The binder covered a mostly helical patch of its target, where nonpolar side chains lay among polar and charged ones, with loops at the edges. The target was an EF-hand domain-containing protein from Cicadellinae, possibly a single domain of it, and the binder was a nanobody.

Target sequence: MSCAPANLDRPSLTDVNLENLFVAMSKGGDSKADGRTMNQQVAEQWLTKAQVIDKTISQADVSNAFKKTGKSAVNFTDFVKILSDLAGSKKADLHGIKEKLLKVPAP

Starting nanobody: QVQLVESGGRLVQTGGSLRLSCAASGDTISNLNMGWFRQAPGKEREFVAAIIGVSGRTYYADSVAGRFTISRDNAKNTVALQMNSLKPEDTAIYYCAAQSFSGSSRGYDYWGQGTQVTVSS

This is the structural model for those sequences.
Amino acid sequence: MSCAPANLDRPSLTDVNLENLFVAMSKGGDSKADGRTMNQQVAEQWLTKAQVIDKTISQADVSNAFKKTGKSAVNFTDFVKILSDLAGSKKADLHGIKEKLLKVPAP
Amino acid sequence: QVQLVESGGRLVQTGGSLRLSCAASGDTISNLNMGWFRQAPGKEREFVAAIIGVSGRTYYADSVAGRFTISRDNAKNTVALQMNSLKPEDTAIYYCAAQSFSGSSRGYDYWGQGTQVTVSS
Repeated sequence: MSCAPANLDRPSLTDVNLENLFVAMSKGGDSKADGRTMNQQVAEQWLTKAQVIDKTISQADVSNAFKKTGKSAVNFTDFVKILSDLAGSKKADLHGIKEKLLKVPAP
Repeated sequence: QVQLVESGGRLVQTGGSLRLSCAASGDTISNLNMGWFRQAPGKEREFVAAIIGVSGRTYYADSVAGRFTISRDNAKNTVALQMNSLKPEDTAIYYCAAQSFSGSSRGYDYWGQGTQVTVSS
């Protein structure tokens, strides 16, 4: 019971794994991409695959959150802020959103 | 493909300092999420520290924050863990671990064999 589950239930490890996955998703298998920023389309695809976009959090909600940043591509800090704003405005669990995102395999 | 070898574990006194090193081969550490984990007898393996290859961002477990520092040397392809103000509860086998950006989103794929750190009173 001590081997696998403990790695993902620790808050700091969750954020480590989320940033690692953010980089992989941002690169999209393109070795020339630096993985530092993620365009809105990729982020929306990830949120859709993760089932974060649902009846409560719509695609329009996500699009509006990205529009608020004024950026066509966001770094990891901006991305987490978008998630936090969505969770707050829709009374959704931020940790739950992160866990859902972590279930999507890297491209 | 990626191989990790830890070194530097030894017996130290409470309040002492110790520097662990992890030599990586098979890939460059800037392509990896490098981390340190530890496991004390009878306890689950726990996260200690990580450094994200792309961003250079570091992460620390609450139990070690402010006392331990993770760093890397890209020229030597090594990651280090500087451990200050050591306590008996820091006694454990310390493992270097690596996660590629194309690997699992939940875990580390590559592990060293570990190095023993013992902190005596």

All structures were computed, as was every judgment of whether a change strengthened, weakened or preserved binding; nothing was measured. Residues were numbered sequentially along each chain, without an antibody numbering scheme. Every substitution was made in the binder and compared with the parent sequence, meaning the best design up to that point.

The first trial was R57G+S105G. Arg57, in CDR2, had formed a salt bridge with target Glu19 and a hydrogen bond with target Thr77. Ser105, in CDR3, had rested against target Leu21 and hydrogen-bonded to the backbone of target Leu102. The predicted call was sharply reduced binding. The complex could not be modelled reliably, but removing both side chains may have cost contacts while loosening two loops.

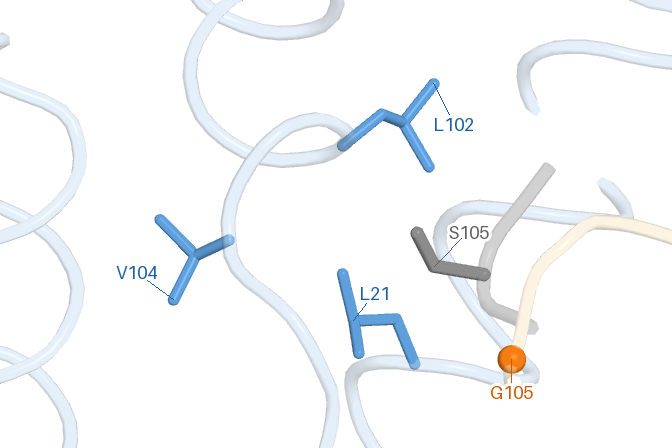
S105G overlaid on the parent pose near target Leu21 and Leu102, with the old side chain gray, the new one orange and target residues blue. These views use one predicted model apiece and draw its polar contacts as dashes; the text counts only contacts that most of the models share.

R57E+S105Q replaced the same partners of target Glu19 and Leu21. This binder was expected to bind far less avidly than the parent sequence. No trustworthy pose emerged. Glutamate would have brought a negative charge close to Glu19, a plausible source of repulsion, though the longer glutamine could also have contributed.

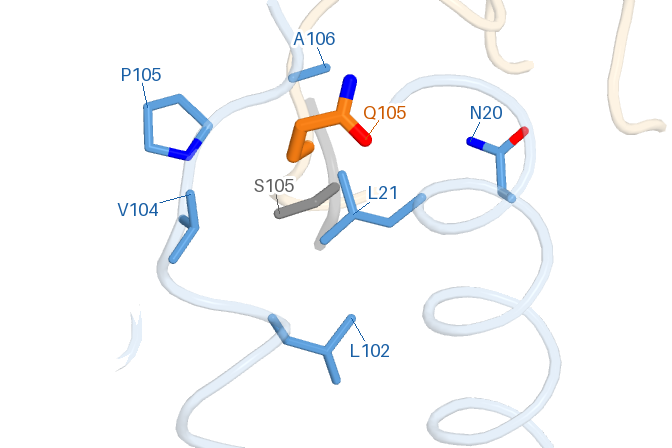
S105Q overlaid on the parent pose, near target Asn20, Leu21 and Leu102.

S55N+Y59R altered two CDR2 residues whose hydroxyls hydrogen-bonded to target Glu19; Tyr59 also lay against target Asp15 and Val16. The predicted hold on the target was much looser, and the binder's placement became uncertain. Arginine might seem a natural partner for this acidic area, but charge perhaps could not replace a fitted ring and well-placed hydroxyls.

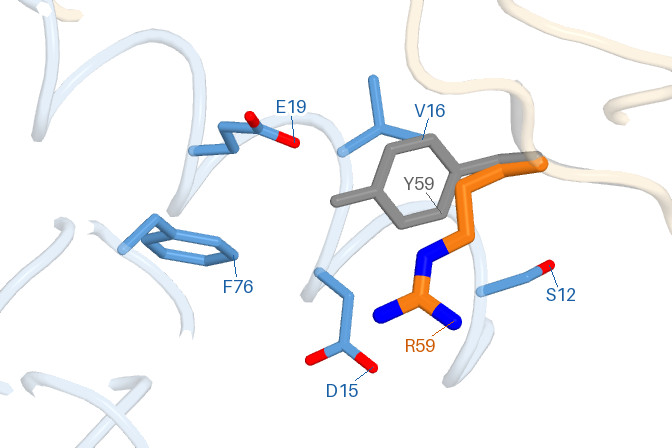
Y59R superimposed on the parent pose, beside target Asp15, Val16 and Glu19.

In N33K+S105P, the CDR1 residue Asn33 had touched target Asn20, while Ser105 had met target Leu21 and Leu102. The variant was predicted to be a far poorer binder, with no dependable structure. Lysine may have been too long, or proline may have constrained CDR3 unfavorably.

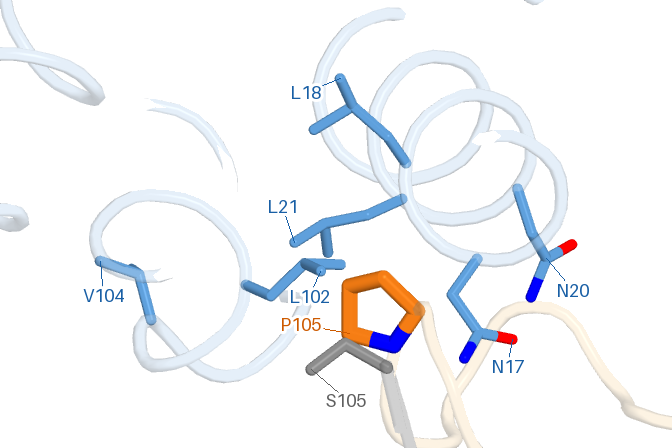
S105P superimposed on the parent pose, near target Asn17, Leu21 and Leu102.

S105D+R106G changed Ser105, still beside those target leucines, and Arg106, whose backbone hydrogen-bonded to target Asn17. The prediction called for reduced binding, and the pose was unresolved. A carboxylate beside leucines could have been costly, as could the flexibility of glycine.

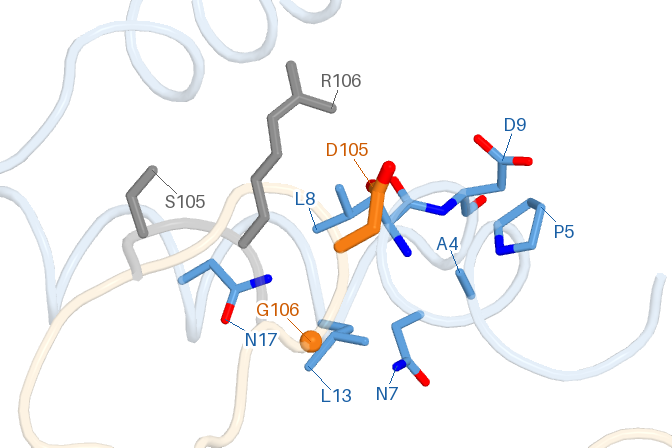
S105D+R106G laid over the parent pose, with target Asp9, Leu13 and Asn17 among the residues drawn.

A50M acted alone on a CDR2 alanine that sat against target Val16. The binder was expected to bind much less avidly than its parent. No convincing complex was obtained. Both side chains are nonpolar, so size was the likely problem: a space suited to a methyl group may not have accommodated methionine.

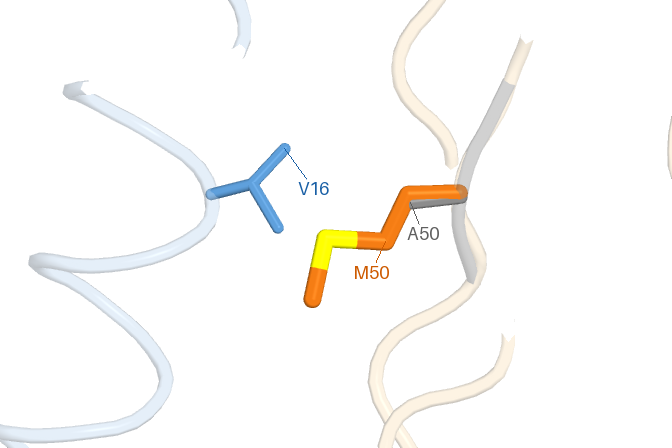
A50M laid over the parent pose, next to target Val16.

Next came I52L, at a CDR2 residue that leaned on target Glu19. The modelled grip was looser, and the binder could not be placed with confidence. Leucine has the same volume as isoleucine but branches farther from the backbone, which suggested that shape mattered here.

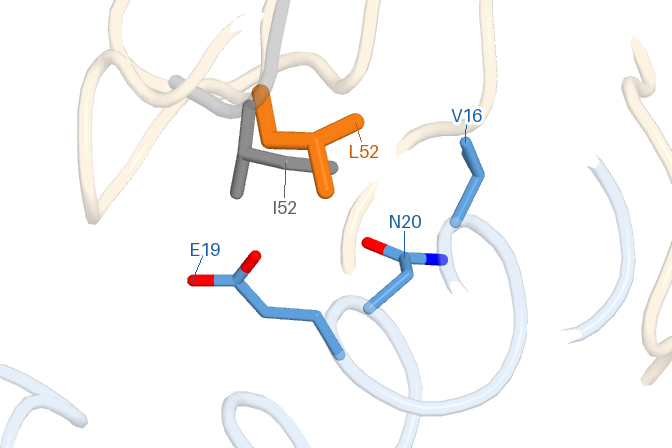
I52L overlaid on the parent pose, among target Val16, Glu19 and Asn20.

R57H replaced only the arginine that had engaged target Glu19 and Thr77. It was predicted to be a better binder and became the parent sequence. His57 lay against Glu19 and hydrogen-bonded to it, while the backbone of binder Ser100 gained a hydrogen bond to target Asn20. The salt bridge and the Thr77 bond had proved dispensable, perhaps because a compact, less flexible side chain could serve Glu19 at lower cost.

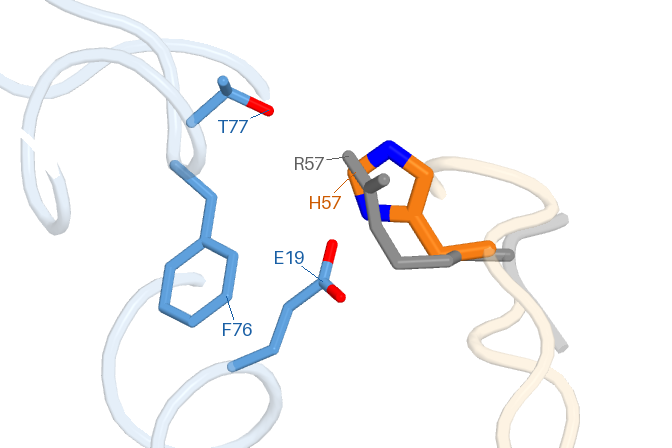
R57H with target Glu19, Phe76 and Thr77.

I52R+V54F changed Ile52, against target Glu19, and Val54, which touched target Val23 and bonded through its backbone to target Arg36. The computed verdict was greatly reduced binding. With no reliable pose, crowding of CDR2 by the larger side chains was only a reasonable guess.

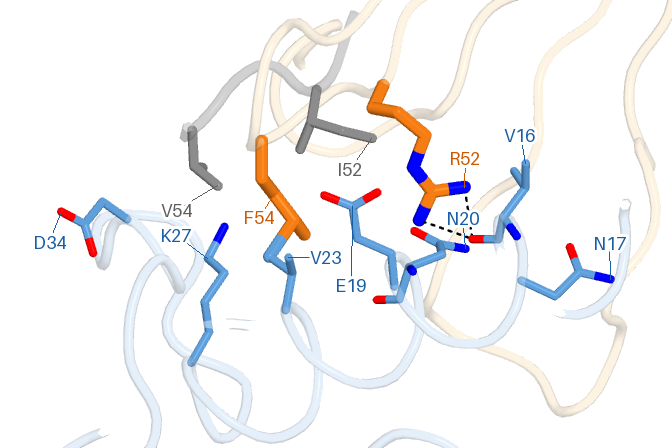
I52R+V54F with target Val16, Glu19, Asn20 and Val23.

S55L+S102N involved Ser55, a hydrogen-bond donor to target Glu19, and the CDR3 residue Ser102, which only grazed target Ala106. The variant was expected to bind far less avidly than the parent sequence, and its position was ill defined. Leucine cannot donate a side-chain hydrogen bond, making it the likelier cause, though it was not tested alone.

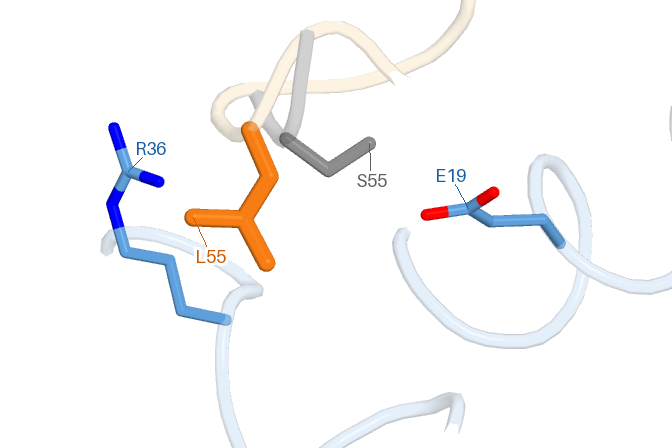
S55L superimposed on the parent pose, near target Glu19 and Arg36.

F101H+G107T lay in CDR3, where Phe101 had covered target Asn20 and Val23 and Gly107 had made no lasting contact. The predicted hold was tighter, and both substitutions were carried forward. The pose shifted: His101 hydrogen-bonded to Asn20 while still touching Val23, and Thr107 brushed target Leu8. Binder Asn33 also bonded to Asn20, and binder Phe47 reached target Ser12. Binder Gln99 gave up its packing against Asn20 and bonded to target Asn17. Better polar pairing or a firmer loop might have explained the gain, but neither substitution could be credited separately.

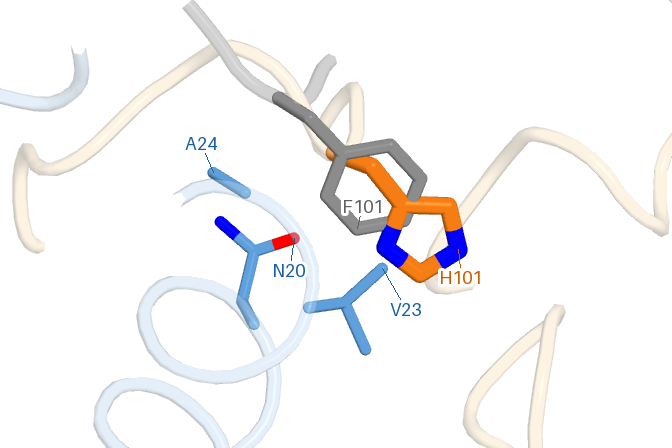
F101H with target Asn20, Val23 and Ala24.

V54D+H57Y replaced Val54, against target Val23 and Arg36, and His57, bonded to target Glu19. The prediction was for a much poorer binder, with no settled pose. Aspartate could in principle pair with Arg36, but it would also put charge beside Val23 and near Glu19; tyrosine may simply have been too long.

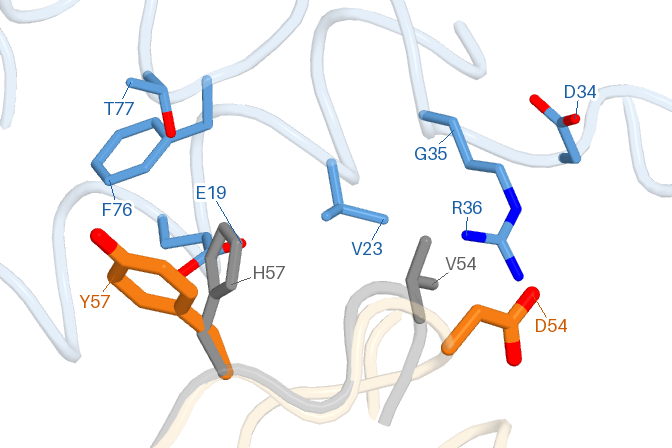
V54D+H57Y laid over the parent pose, with target Glu19, Val23, Arg36 and Thr77.

S102F+S104V changed two peripheral CDR3 serines: Ser102 had skimmed target Ala106, and Ser104 had lacked a steady partner. The predicted call was weaker binding. Val104 now rested on target Ala106 and Phe102 glanced off target Lys27, but binder His101 lost target Val23, and binder Arg106 lost a salt bridge to target Asp9. The added nonpolar bulk seemed to disturb more than it supplied.

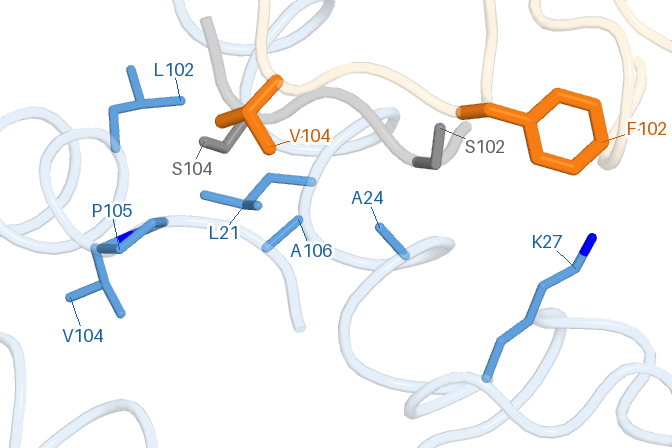
S102F+S104V with target Leu21, Ala24, Lys27 and Ala106.

I52R was then tried by itself, at the isoleucine touching target Glu19. This binder was expected to bind far less avidly than its parent. No credible pose was found. Arginine alone was thus enough for a large predicted loss, despite the neighboring acid, which again suggested a site governed by shape.

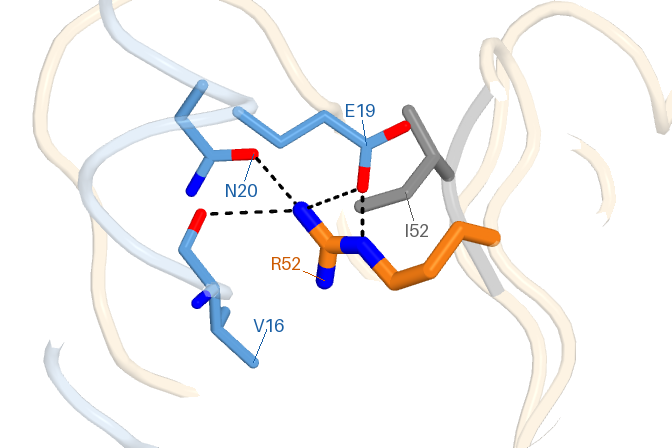
I52R with target Val16, Glu19 and Asn20.

H57V+Q99L replaced the hydrogen-bond partners of target Glu19 and Asn17, respectively. The computed grip was much looser, and the complex remained uncertain. Nonpolar replacements probably left these polar target groups poorly satisfied, although the two effects could not be separated.

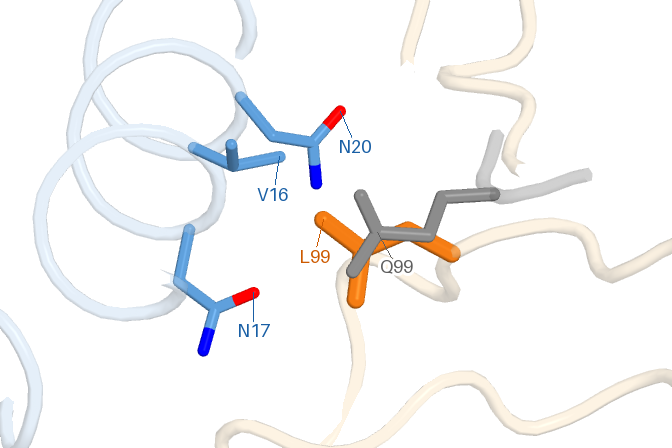
Q99L with target Val16, Asn17 and Asn20.

H101S removed the ring that bonded to target Asn20 and touched target Val23. The variant was predicted to be on par with the parent sequence, which was retained. Ser101 made only faint contact with target Asn20, Val23, Ala24 and Lys27. Binder Gln99 lost its bond to target Asn17 and binder Tyr108 left target Leu8, while the backbone of binder Tyr60 bonded to target Ser12. The histidine's contacts therefore appeared replaceable, possibly through small adjustments elsewhere.

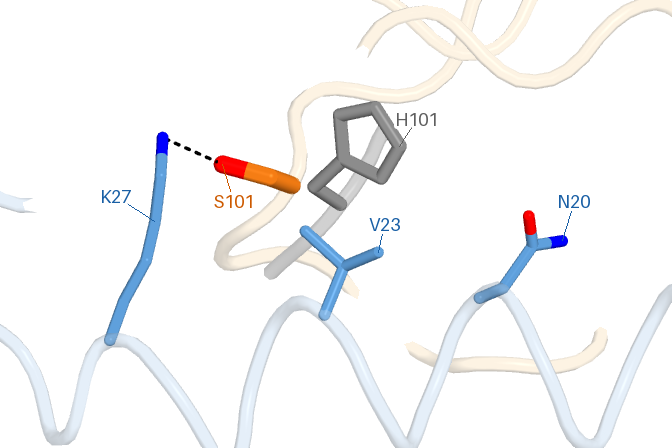
H101S with target Asn20, Val23 and Lys27.

I29L+Y108F paired Ile29 in CDR1, which had no consistent target contact, with Tyr108 in CDR3, then lying against target Leu8. The prediction was greatly enhanced binding, and this became the parent sequence. Leu29 stayed clear of the target, whereas Phe108 settled against target Val16. Binder Gln99 regained its packing against target Asn20, binder Asn33 lost its own, and the salt bridge from binder Arg106 to target Asp9 disappeared. Dropping the hydroxyl may have suited the ring to the nonpolar surface at Val16, but an indirect effect of Leu29 remained possible.

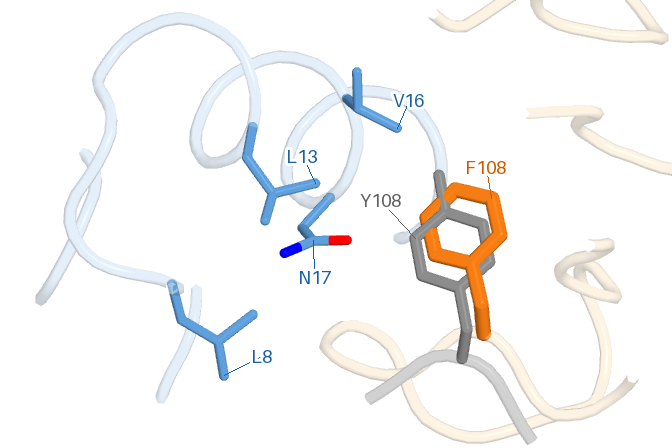
Y108F with target Leu8, Leu13, Val16 and Asn17.

Q99H+R106T changed Gln99, bonded to target Asn17 and resting on target Asn20, and Arg106, now against target Leu102. The binder was expected to bind less avidly than its parent. Thr106 touched target Leu21 and Leu102, and His99 kept Asn20 but lacked the Asn17 bond. Binder His101 lost its bond to Asn20, while binder Ile52 and Val54 lost packing against target Val16 and Arg36, respectively. Such scattered losses suggested a poorer overall fit.

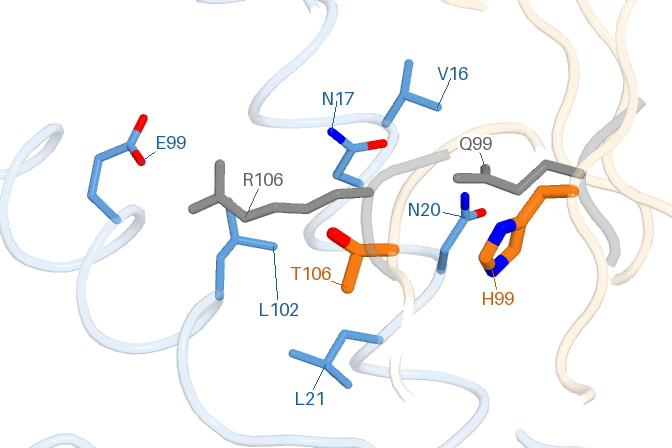
Q99H+R106T with target Asn17, Asn20, Leu21 and Leu102.

N33A+S55V replaced the side chains hydrogen-bonded to target Asn20 and Glu19, respectively. The modelled hold was far looser. Ala33 still touched Asn20, but Val55 only brushed target Arg36, and binder Gln99 exchanged its packing against Asn20 for a hydrogen bond. That new bond apparently could not make up for the lost polar pairings.

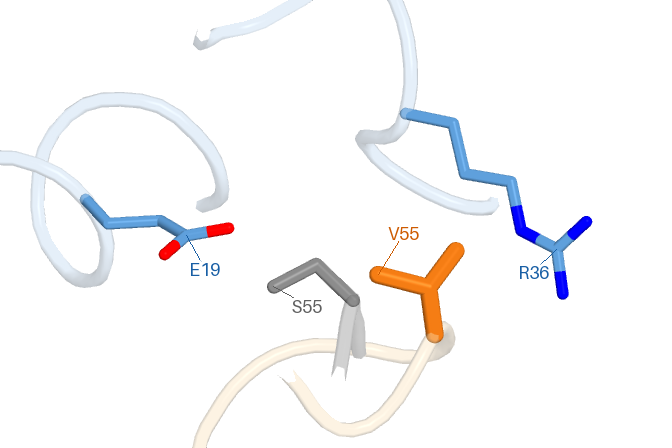
S55V with target Glu19 and Arg36.

The best design overall carried I29L+R57H+F101H+G107T+Y108F. It was predicted to bind far better than the starting nanobody, and its interface was modelled with confidence.

Final sequence: QVQLVESGGRLVQTGGSLRLSCAASGDTLSNLNMGWFRQAPGKEREFVAAIIGVSGHTYYADSVAGRFTISRDNAKNTVALQMNSLKPEDTAIYYCAAQSHSGSSRTFDYWGQGTQVTVSS

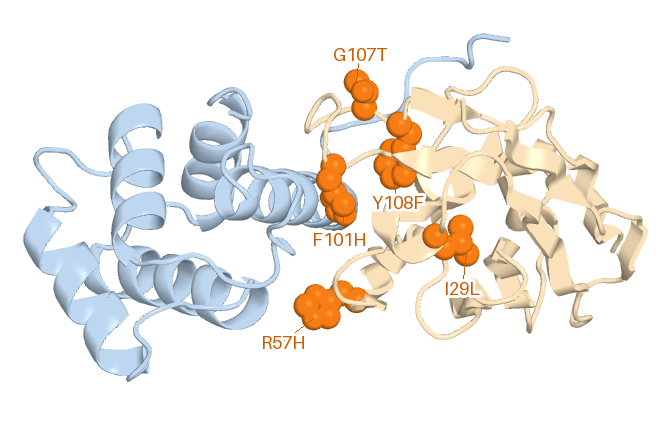
The whole final complex, with the target pale blue, the binder pale orange and side chains that differed from the start shown as orange spheres.

The predictions favored a binder that covered target Leu13 and Val16 with fitted nonpolar groups. Binder Phe37 and Phe47 met Leu13, while Phe47, Ala50, Ile52, Tyr59 and Phe108 gathered around Val16. Position 50 appeared to need a small side chain, and position 52 preferred isoleucine to leucine or arginine.

Target Glu19 was best served by hydrogen-bond donors of suitable reach, namely binder Ser55, His57 and Tyr59, with no need for a salt bridge. Target Asn17 and Asn20 were matched by polar residues at binder positions 33, 99 and 101, although 101 also tolerated serine. At the margins, binder Val54 met target Val23 and Arg36, and binder Ser105 and Arg106 met target Leu21 and Leu102. Ser105 was never replaced with a predicted gain, but neither was it changed alone.

The predictions argued against extra bulk at positions 50 and 52. With less certainty, because those substitutions came in pairs, they also disfavored acidic residues near Glu19, nonpolar replacements for the hydrogen-bond donors, and added hydrophobic bulk at binder positions 102 and 104.